# Binder mutations against hydrogenase 2 maturation endopeptidase

The target is bacterial hydrogenase 2 maturation endopeptidase: MNTLILGVGNLLLSDEAVGVRIVEGLERDYRFAPGIELLDGGTAGMELLEAMASRDHIILADAVRSGNPPGTVVTLKDEEIPTLFGRKISPHQLGLADVLSALHMTGESPKRLTLIGVEPESLEPRIGLTPVVAAAMGEATDRILTLLASVGAPATPLSEQEKAERAREGVWRNPL

The starting design is a 69-residue minibinder: NEFLRFYERSFARLVARRARVADMIANPGKYGLSPDELEEDKATYVLLTRVLALVREQIERIRRRIAAQ

Computed backbone of the complex, before any changes:
Amino acid sequence: MNTLILGVGNLLLSDEAVGVRIVEGLERDYRFAPGIELLDGGTAGMELLEAMASRDHIILADAVRSGNPPGTVVTLKDEEIPTLFGRKISPHQLGLADVLSALHMTGESPKRLTLIGVEPESLEPRIGLTPVVAAAMGEATDRILTLLASVGAPATPLSEQEKAERAREGVWRNPL
Amino acid sequence: NEFLRFYERSFARLVARRARVADMIANPGKYGLSPDELEEDKATYVLLTRVLALVREQIERIRRRIAAQ
């Protein structure tokens, strides 16, 4: 199994950061089975092409506008995802659409693509999620964990001692 | 640099695909294209052109980074 859990978004734009924050939390709190890779993609576009190529599964975490109230968590699969990118919340979603198109044209598309999306409340310049989106992170995380378990690759929660060791070692990927 | 070579291979494959699509557009009878299939190929050509420009830009960014080391 070759699965990528990819978080995207801009840490400087409030709830646009939610995808990056989800991956950050997963990396902080869990140990993953062999073949599961996590990546903070930030706002990168075509830079992600190599990381995304020929995966069995890509699980995207991102802010999405799907016509639901702020804090709503949605799960979209495969062909459903490109239709959301037409609603252009931010430049990074245009970049992802271009990457997915390039992978399709080179025959390197992931076998499966899942989006765990969180409806944003604010995209204003600000570091930190709004309370309603922060509250949604638990559900988004649970959906990713359930998906991994359903394919025989459950994540293992880290003990409080293991989390303390990681914090002490300065594994701060995003000082913001 | 393996990272650069990956992007150069992607570029080459996309160029080859666009050349094939261009041939189909120029010779629809040779390929038995319906009018709808011809319009799909034209849209594919436009998309390939945009994607090639983006991949080229990334290749040049990588090359500049290597040259600055």

Every structure and outcome described here is computed, not measured.

## Round 1: Y7T

Tyr7, in the binder's first helix, rests against target Met46, Leu49 and Glu50 and hydrogen-bonds to the backbone of Met46 and Glu47. Gain, loss or no change from Y7T?

Result: A predicted loss, so the starting design stays. The variant cannot be placed reliably on the target. Threonine keeps a hydroxyl, but is probably too short to reach the target backbone or replace the ring's packing.

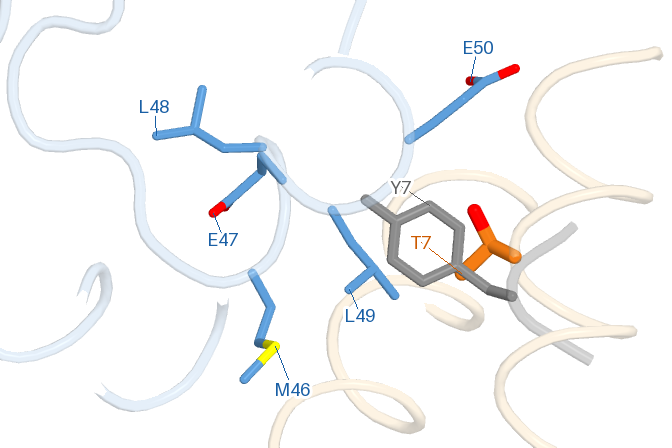
Y7T beside target residues Met46 to Glu50, with the old side chain gray, the new one orange and the target's residues blue. Throughout, dashed lines are the polar contacts of just the one model drawn; the text follows the consensus of the predictions, so the two can differ.

## Round 2: E2R and L52I

Neither Glu2 in the binder's first helix nor Leu52 in its second makes lasting contact with the target. Can you explain whether the E2R and L52I variant gains or loses affinity?

Result: It gains a great deal of predicted affinity and becomes the best design so far. Neither new residue engages the target, though binder Tyr7 adds packing against target Glu47 and a hydrogen bond to the Leu49 backbone. The effect may be indirect, and neither mutation can be credited alone.

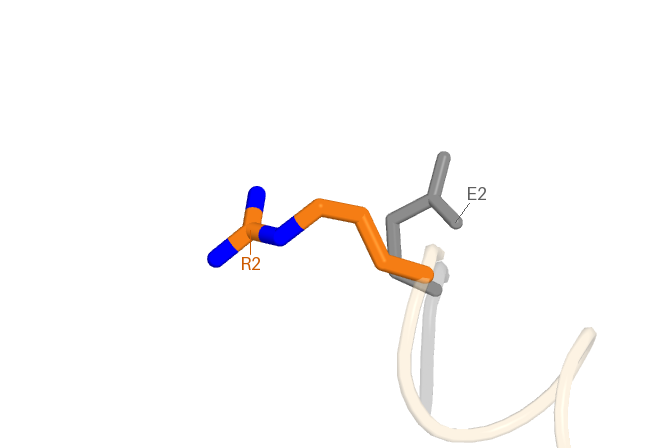
E2R, with no target residue near enough to draw.

## Round 3: V46P and R50H

In the binder's second helix, Val46 has no consistent target partner, while Arg50 forms a salt bridge with target Asp98. Could you help me understand how V46P and R50H affect recognition?

Result: Predicted recognition looks essentially the same, and the pair is not kept. His50 hydrogen-bonds to Asp98, perhaps standing in for the salt bridge. Binder Tyr7 loses its added contacts, and binder Leu47 leaves target Ser101. Proline often strains a helix, yet the pair shows no net cost.

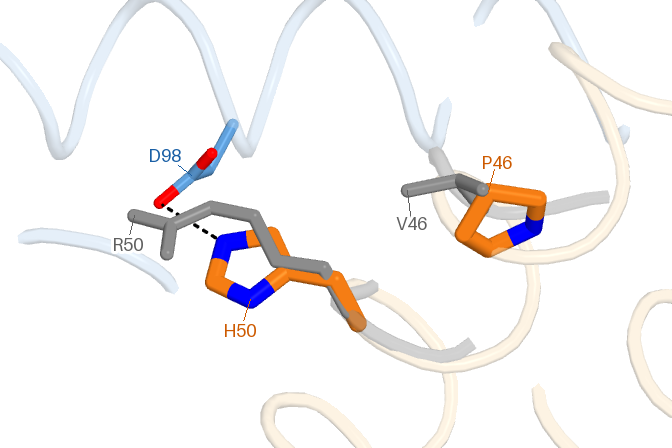
R50H and V46P, shown with target Asp98.

## Round 4: S10T and R50A

Binder Ser10, in the first helix, only grazes target Leu49, Thr106 and Glu108, while Arg50 pairs with target Asp98. Do S10T and R50A cost us anything in binding?

Result: Yes, much predicted binding is lost, and both are dropped. Thr10 settles against Leu49, but Ala50 has no hold on the target. Leaving Asp98 without this polar partner is a plausible cause, although the branched threonine could also contribute.

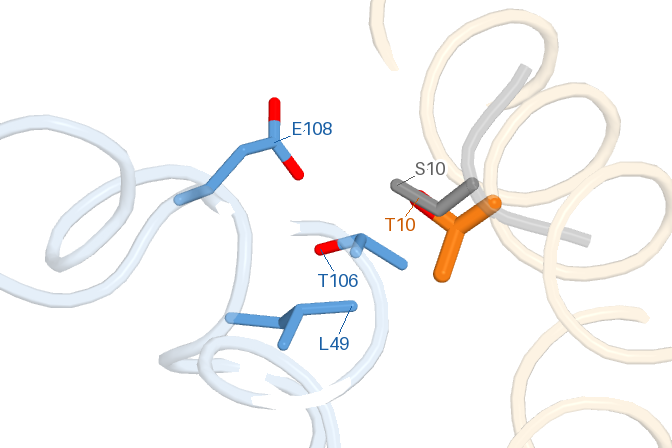
S10T near target Leu49, Thr106 and Glu108.

## Round 5: L14F and Q58M

Binder Leu14, in the first helix, touches target Thr106, and Gln58, in the second, lies against target Met46 and Glu47. Do L14F and Q58M disrupt association?

Result: Yes, modelled association is severely disrupted, and neither is kept. Phe14 reaches target Leu49 and Ala102 as well as Thr106, while Met58 retains only Glu47. Other contacts shift: binder Arg61 gains a salt bridge to target Glu47, and binder Leu54 leaves target Asp98. The bulky ring may push the binder into a poorer fit, but its effect cannot be separated from that of Q58M.

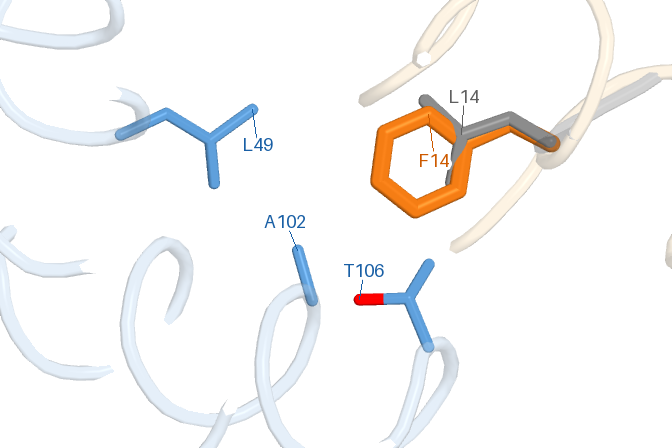
L14F near target Leu49, Ala102 and Thr106, with the old binder overlaid on the new pose.

## Round 6: F6R and S10L

In the binder's first helix, Phe6 covers target Leu49, Glu50, Ala53 and Glu108, and Ser10 brushes Leu49, Thr106 and Glu108. Gain, loss or no change from F6R and S10L?

Result: A large predicted loss, so both are discarded. No dependable bound arrangement emerges. Arginine may bring charge to a patch that suits a nonpolar ring, leucine may crowd the space around position 10, or both.

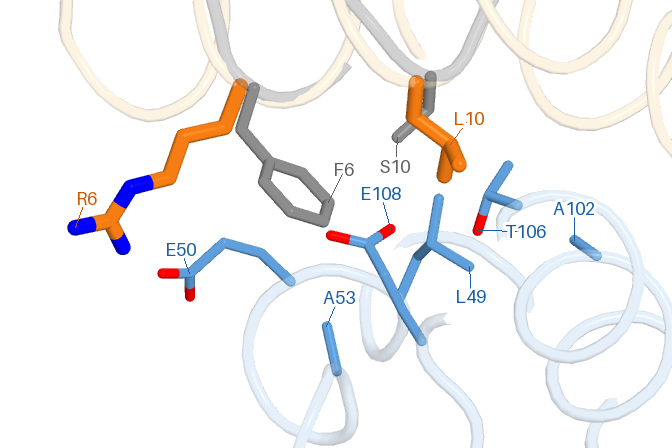
F6R and S10L overlaid on the earlier pose, near target Leu49, Glu50, Ala53, Thr106 and Glu108.

## Round 7: L47N

Binder Leu47, in the second helix, sits against target Ser101 and Met105. Does the L47N variant gain or lose affinity compared with the best design so far?

Result: It loses predicted affinity, so Leu47 stays. Asn47 still meets Met105 but no longer Ser101, and binder Tyr7 stops packing against target Glu47. A polar amide is probably a poorer neighbour for methionine, and asparagine is also less suited to a helix.

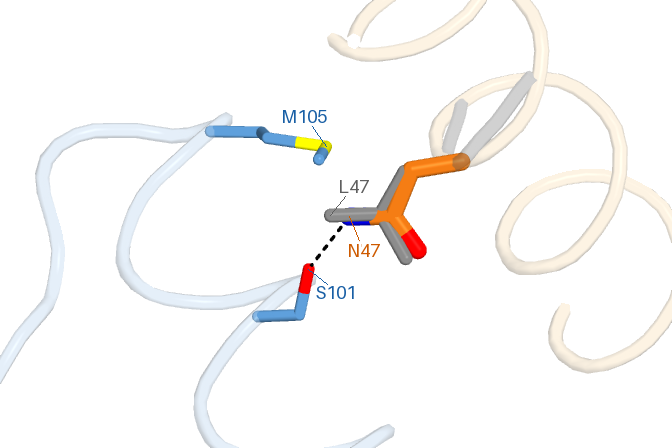
L47N beside target Ser101 and Met105.

## Round 8: R13K

Binder Arg13, in the first helix, leans on target Thr106 and forms a salt bridge with Glu108. What does R13K do to recognition of the target?

Result: Predicted recognition improves, and R13K joins the best design so far. Lys13 keeps both interactions, while binder Tyr7 loses its packing against target Glu47. The smaller charged group may fit more comfortably, but the contacts do not explain the gain.

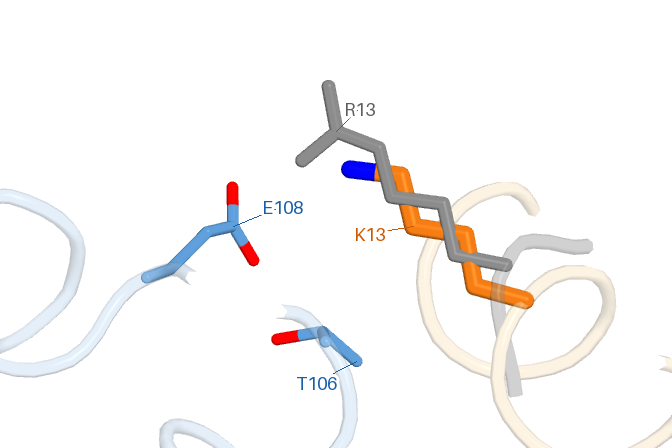
R13K beside target Thr106 and Glu108.

## Round 9: V51L

Binder Val51, in the second helix, touches only Ala102 on the target. Does V51L cost us anything in binding?

Result: No, it gains predicted binding and is carried forward. Leu51 spans target Asp98, Ser101 and Ala102, although binder Leu47 loses touch with target Met105. The longer side chain likely fills space that valine leaves open, and leucine also favors a helix more.

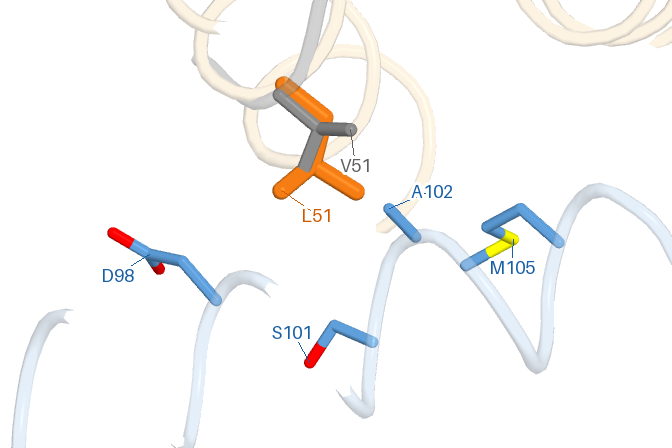
V51L among target Asp98, Ser101, Ala102 and Met105.

## Round 10: R17Y

Binder Arg17, in the first helix, lies along target Met105 and hydrogen-bonds to its backbone. Does R17Y disrupt association?

Result: No, modelled association is about the same, and Arg17 stays. Tyr17 contacts Met105 without the hydrogen bond. Binder Leu47 regains Met105 as binder Thr44 loses it. This suggests that the hydrogen bond is dispensable while the methionine remains covered.

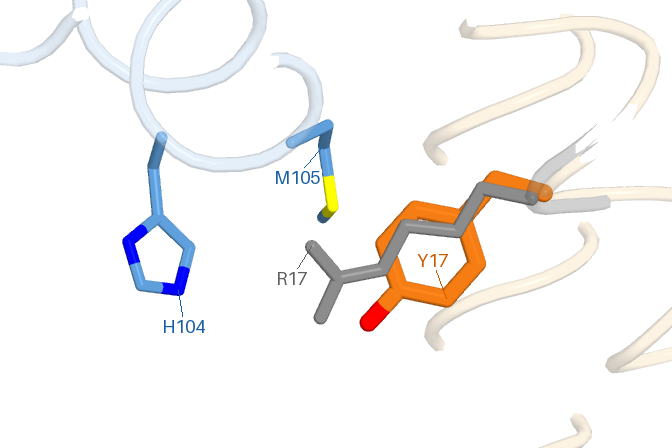
R17Y beside target His104 and Met105.

## Round 11: Y7L and L14S

Binder Tyr7 now hydrogen-bonds to the backbone of target Met46, Glu47 and Glu50 and nestles against Met46, Leu49 and Glu50. Binder Leu14 touches target Met105 and Thr106. Gain, loss or no change from Y7L and L14S?

Result: A large predicted loss, and neither is kept. The binder's placement becomes uncertain. Leucine cannot make tyrosine's side-chain hydrogen bonds, and serine offers little nonpolar surface, so either mutation could be responsible.

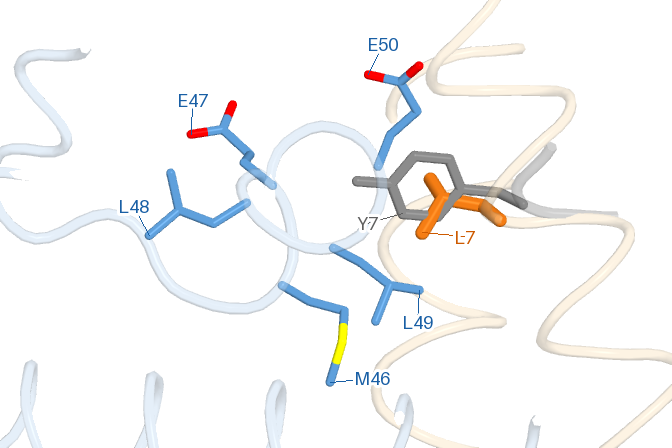
Y7L overlaid on the earlier pose, beside target residues Met46 to Glu50.

## Round 12: L51M

Binder Leu51 rests on target Asp98, Ser101 and Ala102. Can you explain whether the L51M variant gains or loses affinity?

Result: It loses a great deal of predicted affinity, so Leu51 stays. Met51 touches the same residues, but binder Val55 parts from target Met46. Shape seems to matter here: valine may be too short, while the longer, flexible methionine may disturb nearby packing.

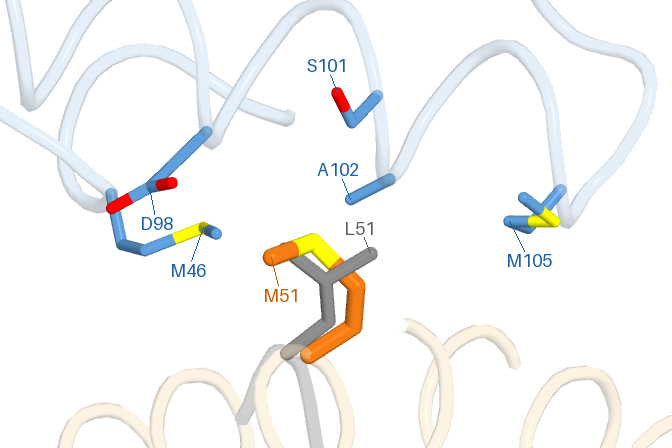
L51M among target Met46, Asp98, Ser101, Ala102 and Met105.

## Round 13: L47D and R50I

Binder Leu47 contacts target Ser101, and binder Arg50 makes its salt bridge to target Asp98. Could you help me understand how L47D and R50I affect recognition?

Result: Predicted recognition suffers, and the pair is set aside. Asp47 only skims target Met105, and Ile50 finds no stable partner. Lost packing and a lost polar link are both plausible causes, in line with rounds 7 and 4.

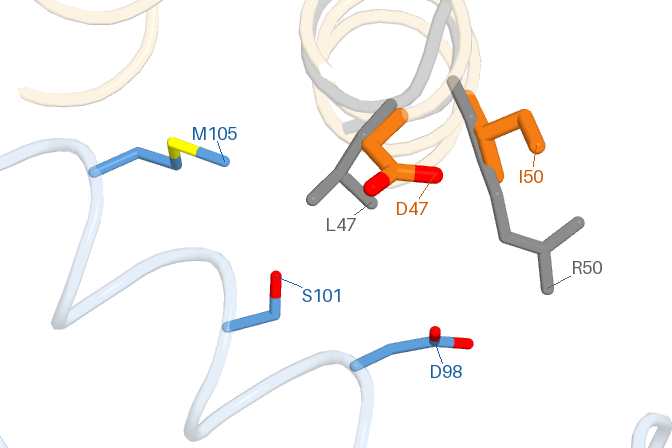
L47D and R50I near target Asp98, Ser101 and Met105.

## Round 14: R50Y

Binder Arg50 offers its positive charge to target Asp98. Does R50Y cost us anything in binding?

Result: No cost; predicted binding holds, but without a gain Arg50 stays. Tyr50 lies against Asp98 and hydrogen-bonds to it, and binder Leu47 regains target Met105. As with histidine, a hydrogen bond appears able to replace the salt bridge.

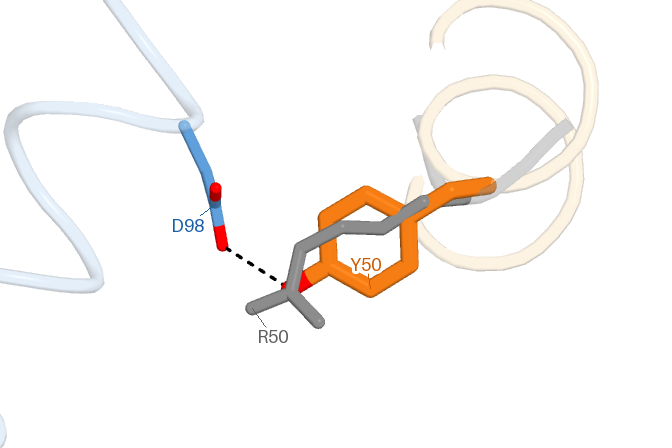
R50Y beside target Asp98.

## Round 15: F6M

The ring of binder Phe6 lies across target Leu49, Glu50 and Ala53. Does F6M disrupt association?

Result: Yes, modelled association is badly disrupted, so Phe6 stays. Met6 keeps Leu49 and Glu50 but misses Ala53, and binder Gln58 loses target Met46. Nonpolar character alone seems insufficient, and the patch probably prefers a broad, rigid ring.

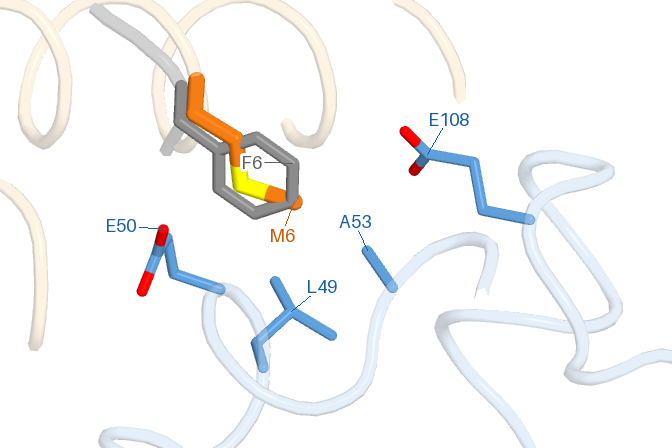
F6M near target Leu49, Glu50, Ala53 and Glu108.

## Round 16: L54G

Binder Leu54, in the second helix, touches target Met46 and Asp98. Gain, loss or no change from L54G?

Result: Essentially no predicted change, and Leu54 is retained. Gly54 hardly reaches Met46. Binder Arg61 gains a salt bridge with target Glu47, while binder Thr44 loses target Met105. Either the leucine contributes little, or the new salt bridge may offset its removal.

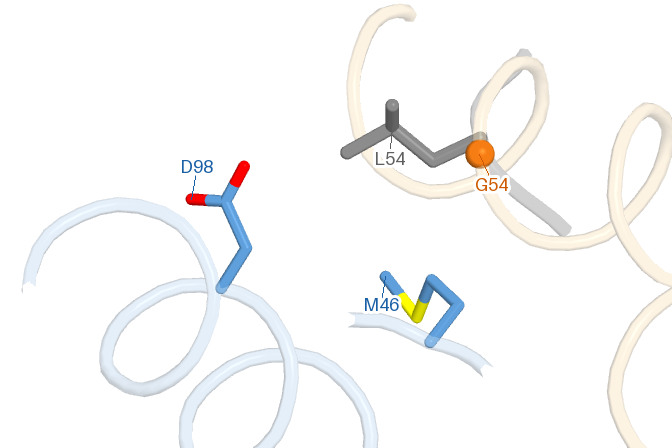
L54G near target Met46 and Asp98.

## Round 17: E37G

Binder Glu37, in the second helix, has no persistent contact with the target. Does the E37G variant gain or lose affinity compared with the best design so far?

Result: Neither; predicted affinity is conserved, and the mutation is not adopted. Gly37 also has no target partner, which probably explains the tolerance.

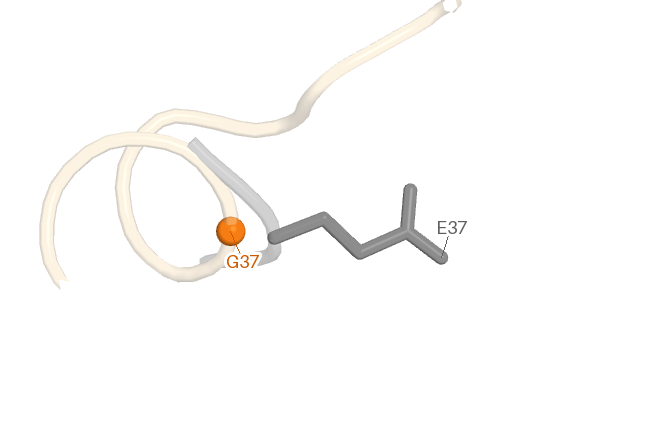
E37G, with no target residue near enough to draw.

## Round 18: L54Y

Binder Leu54 sits against target Met46 and Asp98. How does L54Y affect recognition of the target?

Result: Predicted recognition suffers greatly, and Leu54 stays. The variant has no trustworthy position on the target. Since glycine is tolerated here, the likely problem is that tyrosine is too bulky for the space.

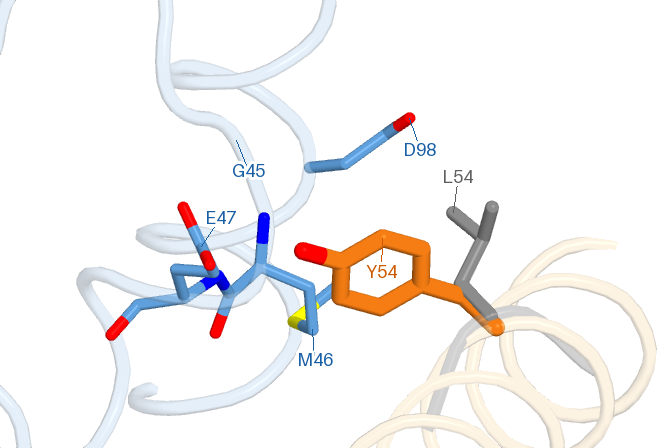
L54Y overlaid on the earlier pose, near target Gly45, Met46, Glu47 and Asp98.

## What does this target want from a binder?

The best design overall carries E2R, R13K, V51L and L52I, and is predicted to bind far better than the start, with a confidently modelled interface.

Its sequence is: NRFLRFYERSFAKLVARRARVADMIANPGKYGLSPDELEEDKATYVLLTRLIALVREQIERIRRRIAAQ

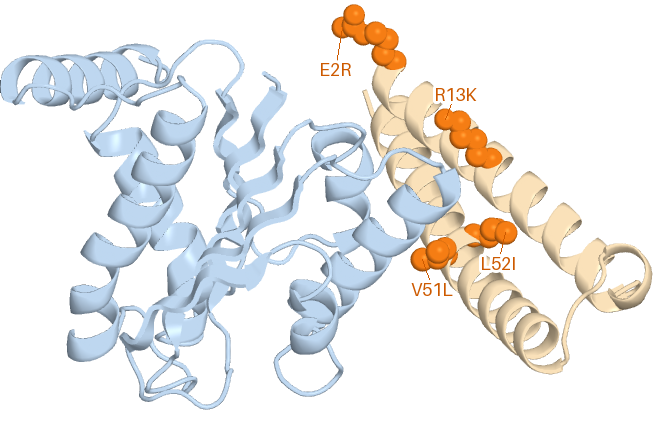
The final complex, with the target pale blue, the binder pale orange and the side chains that differ from the start as orange spheres.

The predictions favor two binder helices covering the target from Met46 to Ala53 and from Asp98 to Glu108. On the first stretch, they favor aromatic binder residues: Phe6 over target Leu49, Glu50 and Ala53, and Tyr7, which combines packing with hydrogen bonds to the target backbone.

On the second stretch, they favor leucine at binder positions 47 and 51, lysine at 13 opposite target Glu108, and a hydrogen-bond donor at 50 for target Asp98, whether arginine, tyrosine or apparently histidine. Binder Leu14, Arg17, Thr44 and Leu48 surround target Met105, and tyrosine also serves at 17. Binder Arg2 and Ile52 are favored as a pair, for reasons the contacts leave unclear.

The predictions disfavor removing the rings at binder positions 6 and 7, and placing small polar residues at 47, methionine at 51 or a bulky ring at 54. Larger residues at 10, replacements at 14 and 58, and nonpolar residues at 50 also look risky, though that evidence comes only from paired mutations.